# Tuning a nanobody against a DUF1659 protein

The target was a DUF1659 domain-containing protein from Anaerovibrio, and the sequence used may represent just one domain of it. The binder was a 124-residue nanobody (VHH), numbered here sequentially along its chain. All structures and binding outcomes below were computed, not measured.

Target sequence: MAVLKSNETTSMKLQYITDNTDGKETYSTVTVSGISKAVSDADFAELAEGMASLQKFTLRNMTRLDSAKIVEE

Starting nanobody: QVQLVESGGGLVQPGGSLRLSCAASGFTIISYIMGWFRQDPGKEREFVAALFKNTDGTAYADSVKGRFTISRDNAKNTLYLQMNNPKPEDTAVYYCARIGPRRSSSSRERRVYWGQGTQVTVSS

Folding the sequences together gives this model.
Amino acid sequence: MAVLKSNETTSMKLQYITDNTDGKETYSTVTVSGISKAVSDADFAELAEGMASLQKFTLRNMTRLDSAKIVEE
Amino acid sequence: QVQLVESGGGLVQPGGSLRLSCAASGFTIISYIMGWFRQDPGKEREFVAALFKNTDGTAYADSVKGRFTISRDNAKNTLYLQMNNPKPEDTAVYYCARIGPRRSSSSRERRVYWGQGTQVTVSS
């Protein structure tokens, strides 16, 4: 019996600060969910920063989300 | 000098197909993250797809995943976007882009280089 991963996915979430009035921040999130799982964290960050350069808001966070189903055979 | 030239745009019917090309010069495309972006008039450029350096790794915007395919021909130093089953909302100017590097040794080097764009129109 082997324990395996299946349905592996990788997503990117970019959180932008869209307003900051007296310390109260408002956010917007852009998600890219079709990313190959083999992508290094360095290349991930490079894409994220390239995307962030397209708009005026400050990038607060970039988040990598990896997901998998665990199955037994 | 870095130069990107898009071609292959035009009018396409919904459910058809169109292939965009981006001829690159002044650098080797396998060494950089390459991407396609698109823009409607009066709006910000929107991410479409990326092909990661030195690998077959890809990223796709949710709106195009399963319909568009990014690829490259290393011998021709050319990036492609295969657009299958296009929809009227895919109508835009499509831009080829070289993304990165994240940290440049030169203060004058741009983080993103763009082509001039090619118009794609999907009839309704």
């Amino acid at each position: 019996m082997a324990v395996l991963k299946s349905n592996e996915t990788t997503s990117m979430k970019l959180q932008y600060i869209t307003d900051n009035t007296d310390g109260k921040e408002t956010y917007s999130t852009v998600t890219v969910s079709g990313i190959s799982k083999a992508v290094s964290d360095a290349d991930f960050a490079e894409l994220a920063e390239g995307m962030a350069s397209l708009q005026k808001f400050t990038l607060r966070n970039m988040t990598r989300l990896d997901s998998a189903k665990i199955v037994e055979e | 000098q870095v130069q990107l030239v898009e071609s292959g745009g035009g009018l396409v019917q919904p459910g058809g197909s169109l292939r965009l090309s981006c001829a690159a010069s002044g650098f080797t495309i396998i060494s950089y993250i390459m991407g396609w972006f698109r823009q409607d008039p009066g709006k910000e450029r929107e991410f479409v797809a990326a092909l990661f350096k030195n690998t077959d790794g890809t990223a796709y915007a949710d709106s195009v995943k399963g319909r568009f395919t990014i690829s490259r021909d290393n011998a021709k130093n050319t990036l492609y976007l295969q657009m299958n089953n296009p929809k009227p909302e895919d109508t835009a100017v499509y831009y080829c882009a070289r993304i990165g590097p994240r940290r440049s040794s030169s203060s004058r080097e741009r983080r993103v280089y763009w082509g001039q764009g090619t118009q794609v129109t999907v009839s309704s």

The starting design lay against a target helix, spanning D43 to L54, and a nearby loop. Binder residues I33 in CDR1, A50 and F52 in CDR2, and I99 in CDR3 gathered around target L47, while framework residues F37, F47 and W114 covered target V32, M51 and L54. Binder K53 formed salt bridges with target D43 and E46, and binder R102 with target E49. Along the loop, binder T58, Y60 and D62 hydrogen-bonded to target S36, G34 and S33, respectively.

Each variant carried one substitution in the template, meaning the best design up to that point.

## The binder's loops along the target helix

According to the prediction, the V112H variant bound about as well as the template. This CDR3 valine had rested against target G50. Histidine kept that contact and added a hydrogen bond to target S53, but elsewhere binder D56 came close to the like-charged target D43. Gains and costs may have cancelled, and valine stayed.

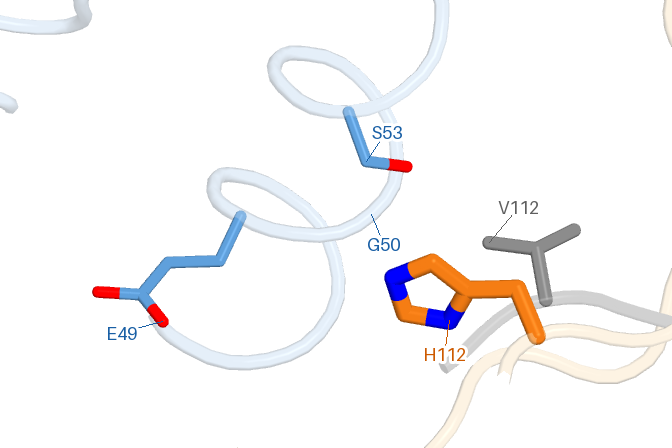
V112H near target E49, G50 and S53, with the old side chain in gray, the new one in orange and target residues in blue. Each close-up shows one of several predicted models, with close polar atoms joined by dashes; the text goes by what most predictions agree on, which may be fewer bonds.

After I33T, the modelled interface was plausibly more stable. The CDR1 isoleucine had leaned on target D43, E46 and L47, whereas threonine only grazed E46. Binder F47 now reached target L47 and binder I99 reached E46, although R102 lost its backbone hydrogen bond to E46 and K53 kept only its salt bridges. A smaller, polar side chain may suit this acidic patch better than a hydrophobic one. I33T entered the template.

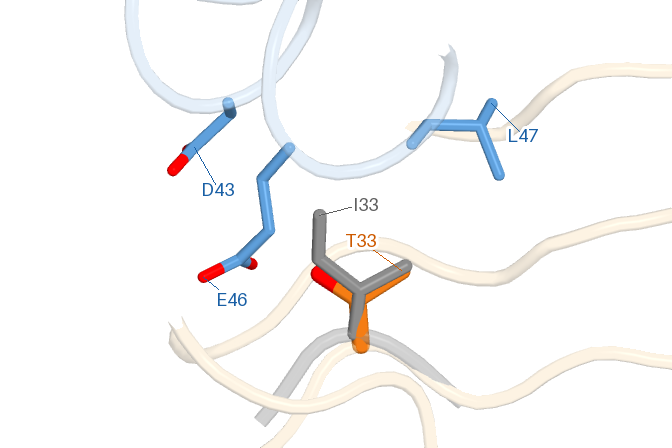
I33T beside target D43, E46 and L47.

After F52S, the predicted affinity was far lower. The CDR2 phenylalanine had spanned target V39, D43 and L47, but serine hardly reached D43. Binder F47 also lost L47, and binder T58 and Y60 lost backbone hydrogen bonds to the target loop. New CDR3 contacts did not compensate, which suggested that the ring helped seat the whole nanobody. Phenylalanine was retained.

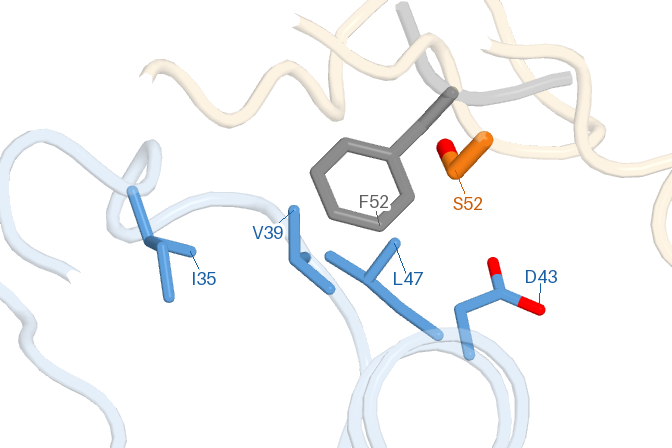
F52S with target I35, V39, D43 and L47.

The expected effect of V112L was that binding got neither stronger nor weaker. In the current template, the valine touched target L54, and the longer leucine reached both L54 and G50. As with histidine, an added contact here brought no clear benefit, so the template was unchanged.

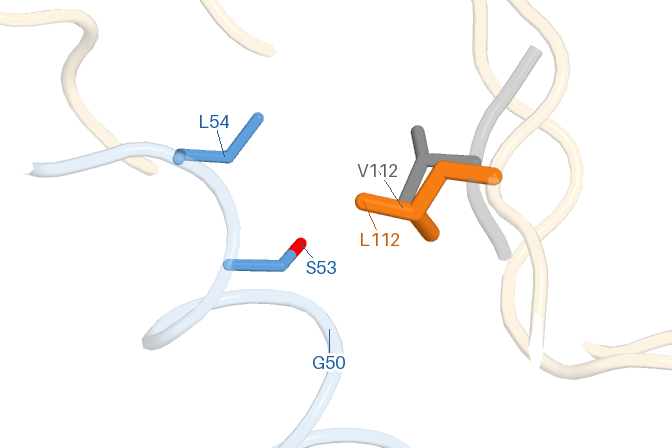
V112L facing target G50, S53 and L54.

## CDR2 and CDR3 at the rim

In comparison to the template, the binder carrying T55S showed a predicted gain in affinity. Neither threonine nor serine at this CDR2 position made a lasting contact with the target, so the contacts did not explain the result. Removing the methyl group might have eased the loop's conformation. T55S joined I33T in the template.

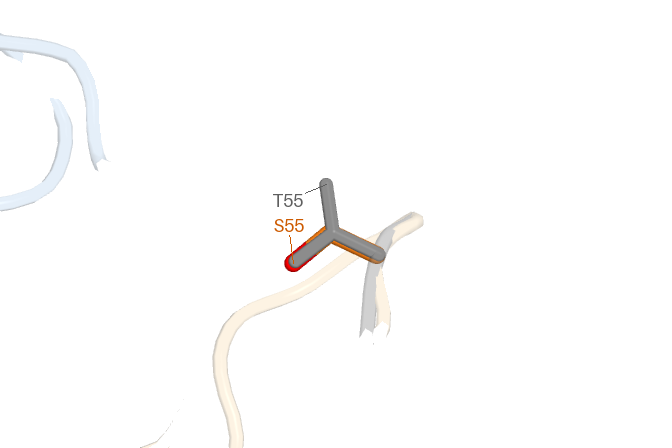
T55S, with no target residue close enough to be drawn.

The R111Y variant was predicted to bind no differently from the template. By this stage the CDR3 arginine formed a salt bridge with target E49, while tyrosine found no stable partner. That bridge appeared dispensable, perhaps because binder R102 also paired with E49. The substitution was not kept.

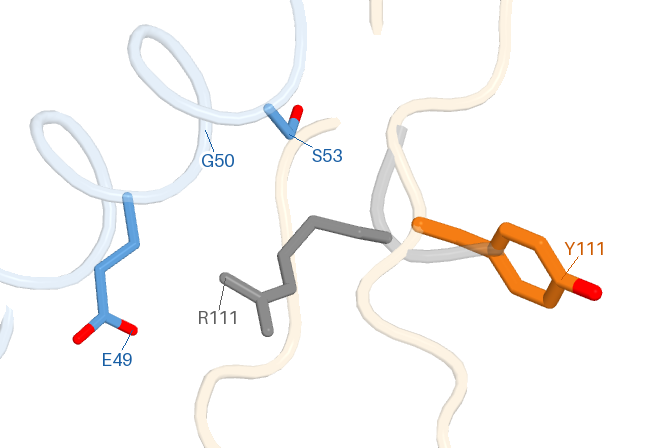
R111Y near target E49, G50 and S53.

The computed interface after G57S was plausibly as stable as before. The CDR2 glycine had only brushed target S36. Serine extended this light touch to A38 and V39, while binder F52 lost a contact it had acquired with target I35. Serine seemed to fit without gripping much, and the template kept glycine.

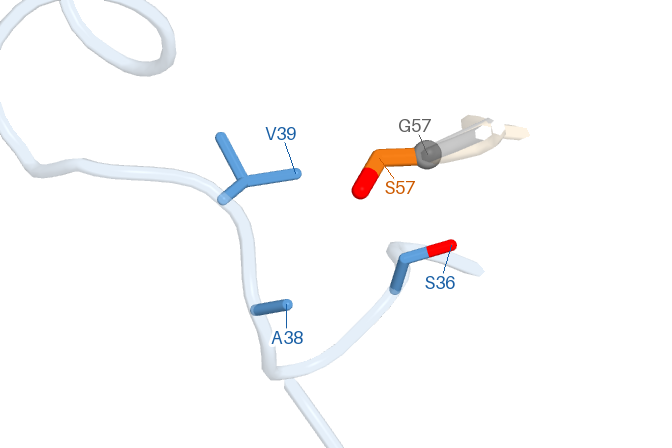
G57S alongside target S36, A38 and V39.

## CDR2 and the acidic patch

After K53P, the modelled affinity was much lower. The CDR2 lysine's salt bridges to target D43 and E46 gave way to a simple contact between proline and D43. The backbone hydrogen bond from binder Y60 slipped from target G34 to S33, and binder F37 and I99 lost contacts with the helix, though binder R110 gained a salt bridge to E49. Proline both removes a charge and constrains the backbone, and either could have hurt. It was discarded.

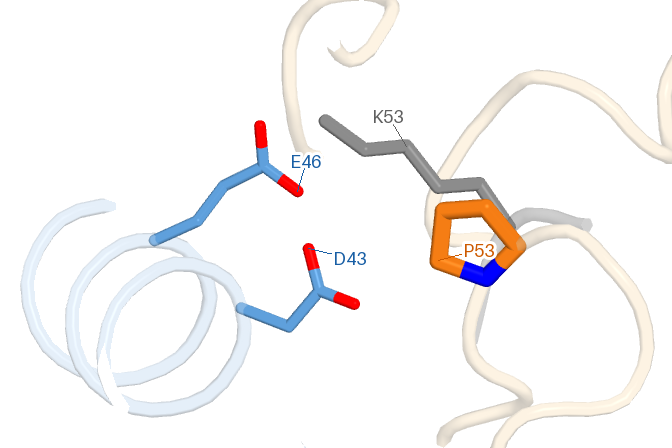
K53P opposite target D43 and E46.

The predicted effect of K53Y was much weaker binding. This variant could not be placed reliably on the target, so its contacts were unknown. Tyrosine lacks proline's backbone constraint but is likewise uncharged, which pointed to the lost salt bridges as a shared cause. Lysine stayed.

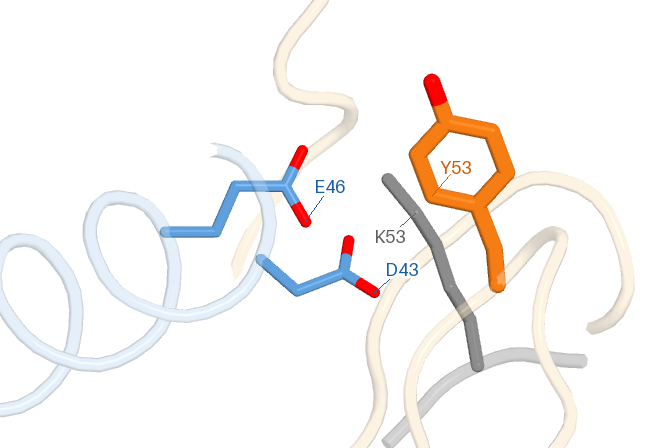
K53Y with target D43 and E46.

## CDR2 between the target's loop and helix

Compared with the template, the binder carrying T58S showed a loss of predicted affinity. This CDR2 threonine had hydrogen-bonded to target S36 through both its backbone and its side chain. Serine preserved only the backbone bonds, despite having a hydroxyl of its own. Threonine's methyl group probably helped hold the hydroxyl in position, and threonine was retained.

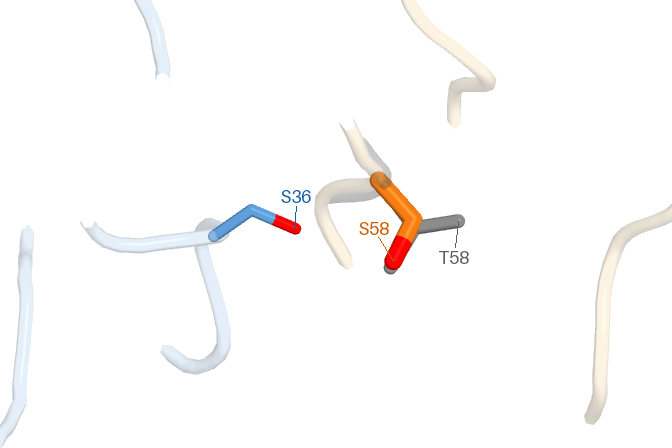
T58S next to target S36.

According to the prediction, the F52N variant bound far worse than the template. Phenylalanine had been nestled among target I35, V39, D43 and L47, and with asparagine no dependable binding arrangement emerged. A small polar amide was presumably a poor match for this largely hydrophobic surface. The variant was dropped.

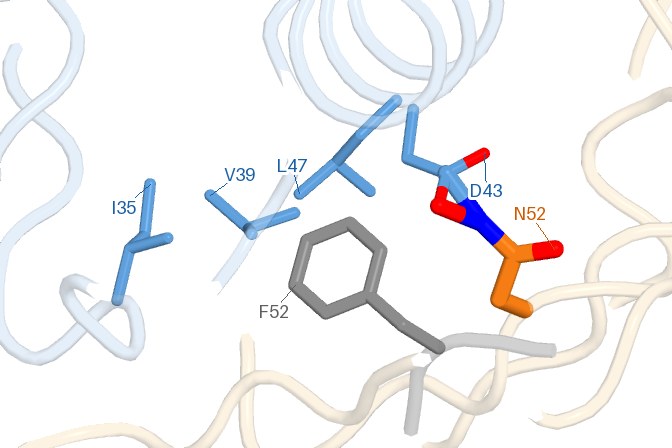
F52N among target I35, V39, D43 and L47.

After G57T, the modelled interface was plausibly far less stable. Threonine pressed against target S36 and V39, going beyond glycine's faint contact. However, binder T58 lost a backbone hydrogen bond to S36, binder D62 lost its bond to the backbone of target S33, and binder F52 lost I35. Since serine had been tolerated, threonine's branch close to the backbone may have disturbed the pairing with the target loop. The template was unchanged.

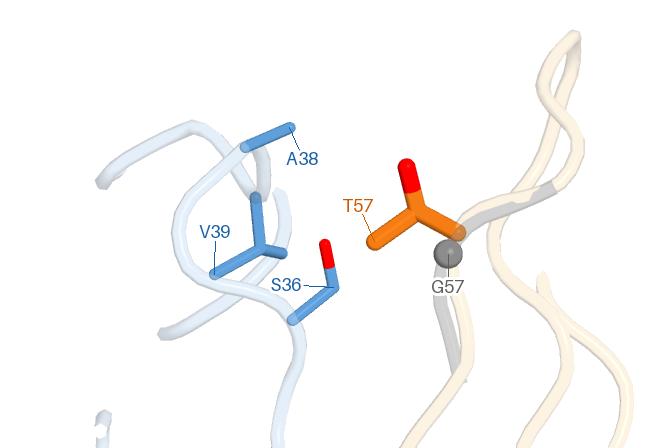
G57T against target S36, A38 and V39.

After F52D, the computed affinity was far lower. Again the model offered no trustworthy placement of the binder. Aspartate would remove the ring's hydrophobic contacts and could put a negative charge beside target D43, although the uncharged replacements showed that repulsion was not needed for a large predicted loss. It was not carried forward.

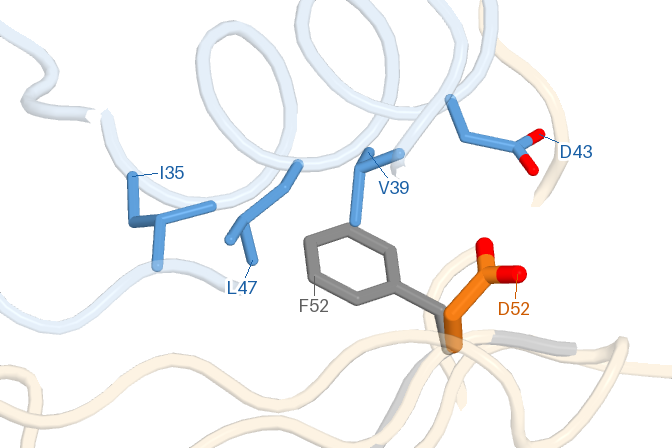
F52D, laid onto the earlier design's pose, with target I35, V39, D43 and L47.

The expected effect of F52I was that binding got far weaker. Isoleucine still touched target V39 and D43, but not I35 or L47. Hydrophobicity alone therefore seemed insufficient, and the position apparently needed the ring's breadth to reach from the loop across to L47. Phenylalanine remained.

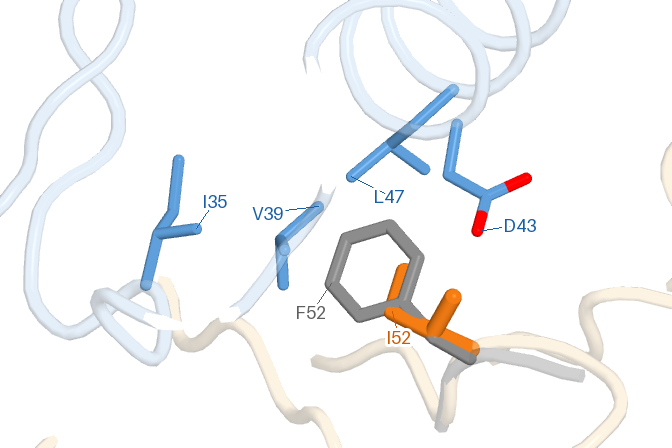
F52I among target I35, V39, D43 and L47.

Relative to the template, the binder carrying G57N showed a gain in predicted affinity. Where glycine had skimmed target S36, asparagine settled against S36, A38 and V39, and the neighboring hydrogen bonds survived. Binder F52 lost I35, as it had with serine and threonine here, so that loss could not distinguish the outcomes. Asparagine reaches farther than serine and branches farther out than threonine, which may have let it fill the space without crowding. G57N entered the template.

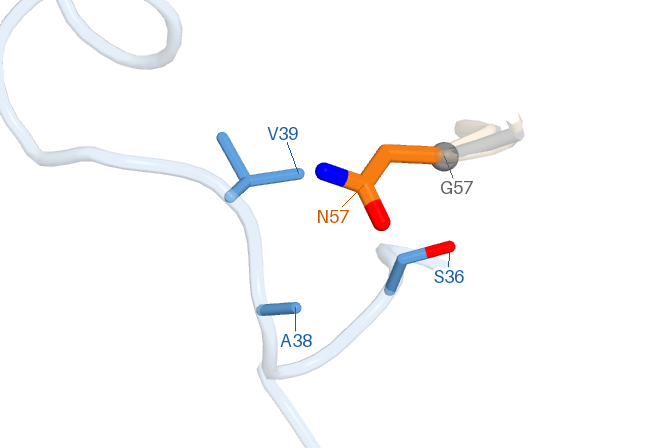
G57N alongside target S36, A38 and V39.

The T58G variant was predicted to bind worse than the new template. Like serine, glycine kept the backbone hydrogen bonds to target S36 but lacked the side-chain bond. The agreement between these variants suggested that this bond mattered, and threonine stayed.

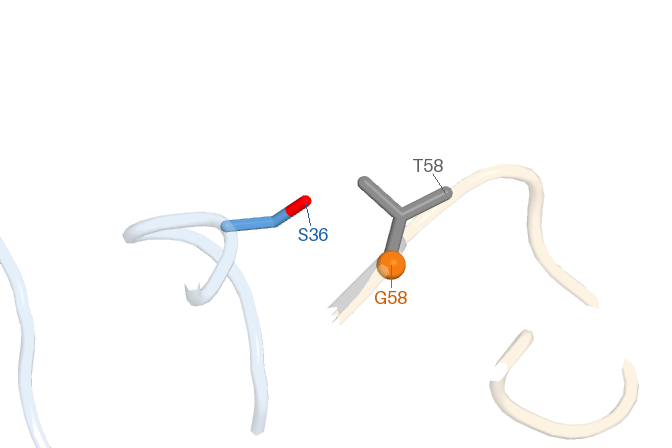
T58G next to target S36.

## The middle of CDR3

With S105R, the predicted interface was about as stable as before. Neither serine nor arginine engaged the target consistently. Although the target helix is acidic, a positive charge without a nearby partner apparently added little, and the substitution was not adopted.

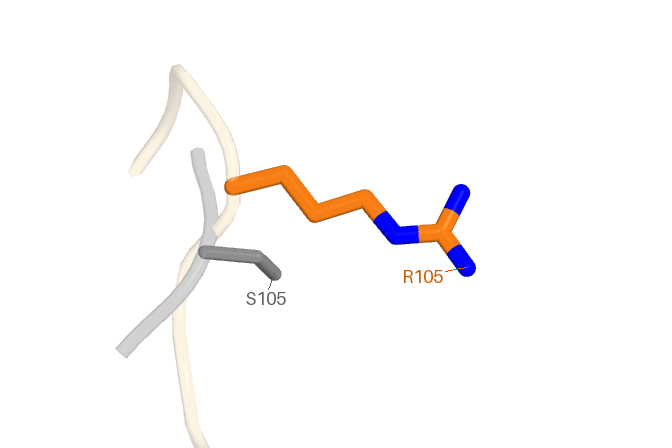
S105R, with no target residue near enough to be drawn.

## The resulting design

The best design overall was I33T/T55S/G57N. It had a confidently modelled interface and was predicted to bind far better than the starting nanobody.

Final sequence: QVQLVESGGGLVQPGGSLRLSCAASGFTIISYTMGWFRQDPGKEREFVAALFKNSDNTAYADSVKGRFTISRDNAKNTLYLQMNNPKPEDTAVYYCARIGPRRSSSSRERRVYWGQGTQVTVSS

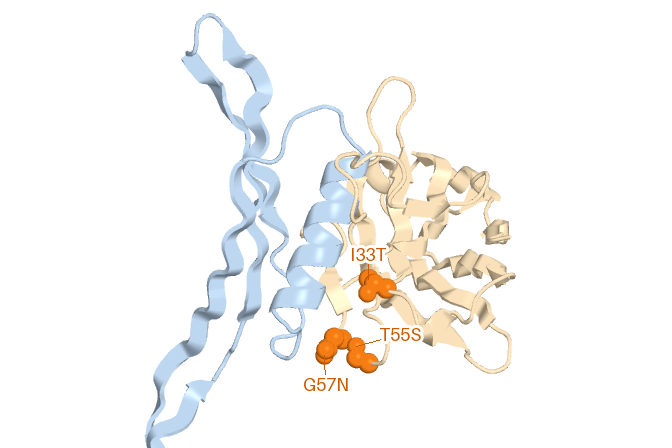
The final complex, with the target in pale blue, the binder in pale orange and the side chains that differ from the start as orange spheres.

## What this target wants from a binder

The predictions favored an interface anchored by CDR2. They called for a broad hydrophobic ring at binder position 52, covering target V39 and L47, and a positive side chain at 53, paired with target D43 and E46. Along the target loop, they favored threonine at binder 58 for its hydrogen bond to S36, and asparagine at 57 to lie against S36, A38 and V39. Small polar residues were preferred at binder 33 and 55, although neither made substantial contact.

Binder F37, F47 and W114 covered the target's hydrophobic surface, Y60 and D62 bonded to its loop, and R102 paired with E49, but none of these was tested by substitution. The changes tried at binder 105, 111 and 112 made little predicted difference.

The predictions argued against shrinking F52, removing the charge of K53, losing the side-chain bond of T58, or placing a side chain branched near the backbone at 57. Added contacts did not by themselves improve predicted binding, and the hydrogen bonds to the target loop appeared worth protecting first.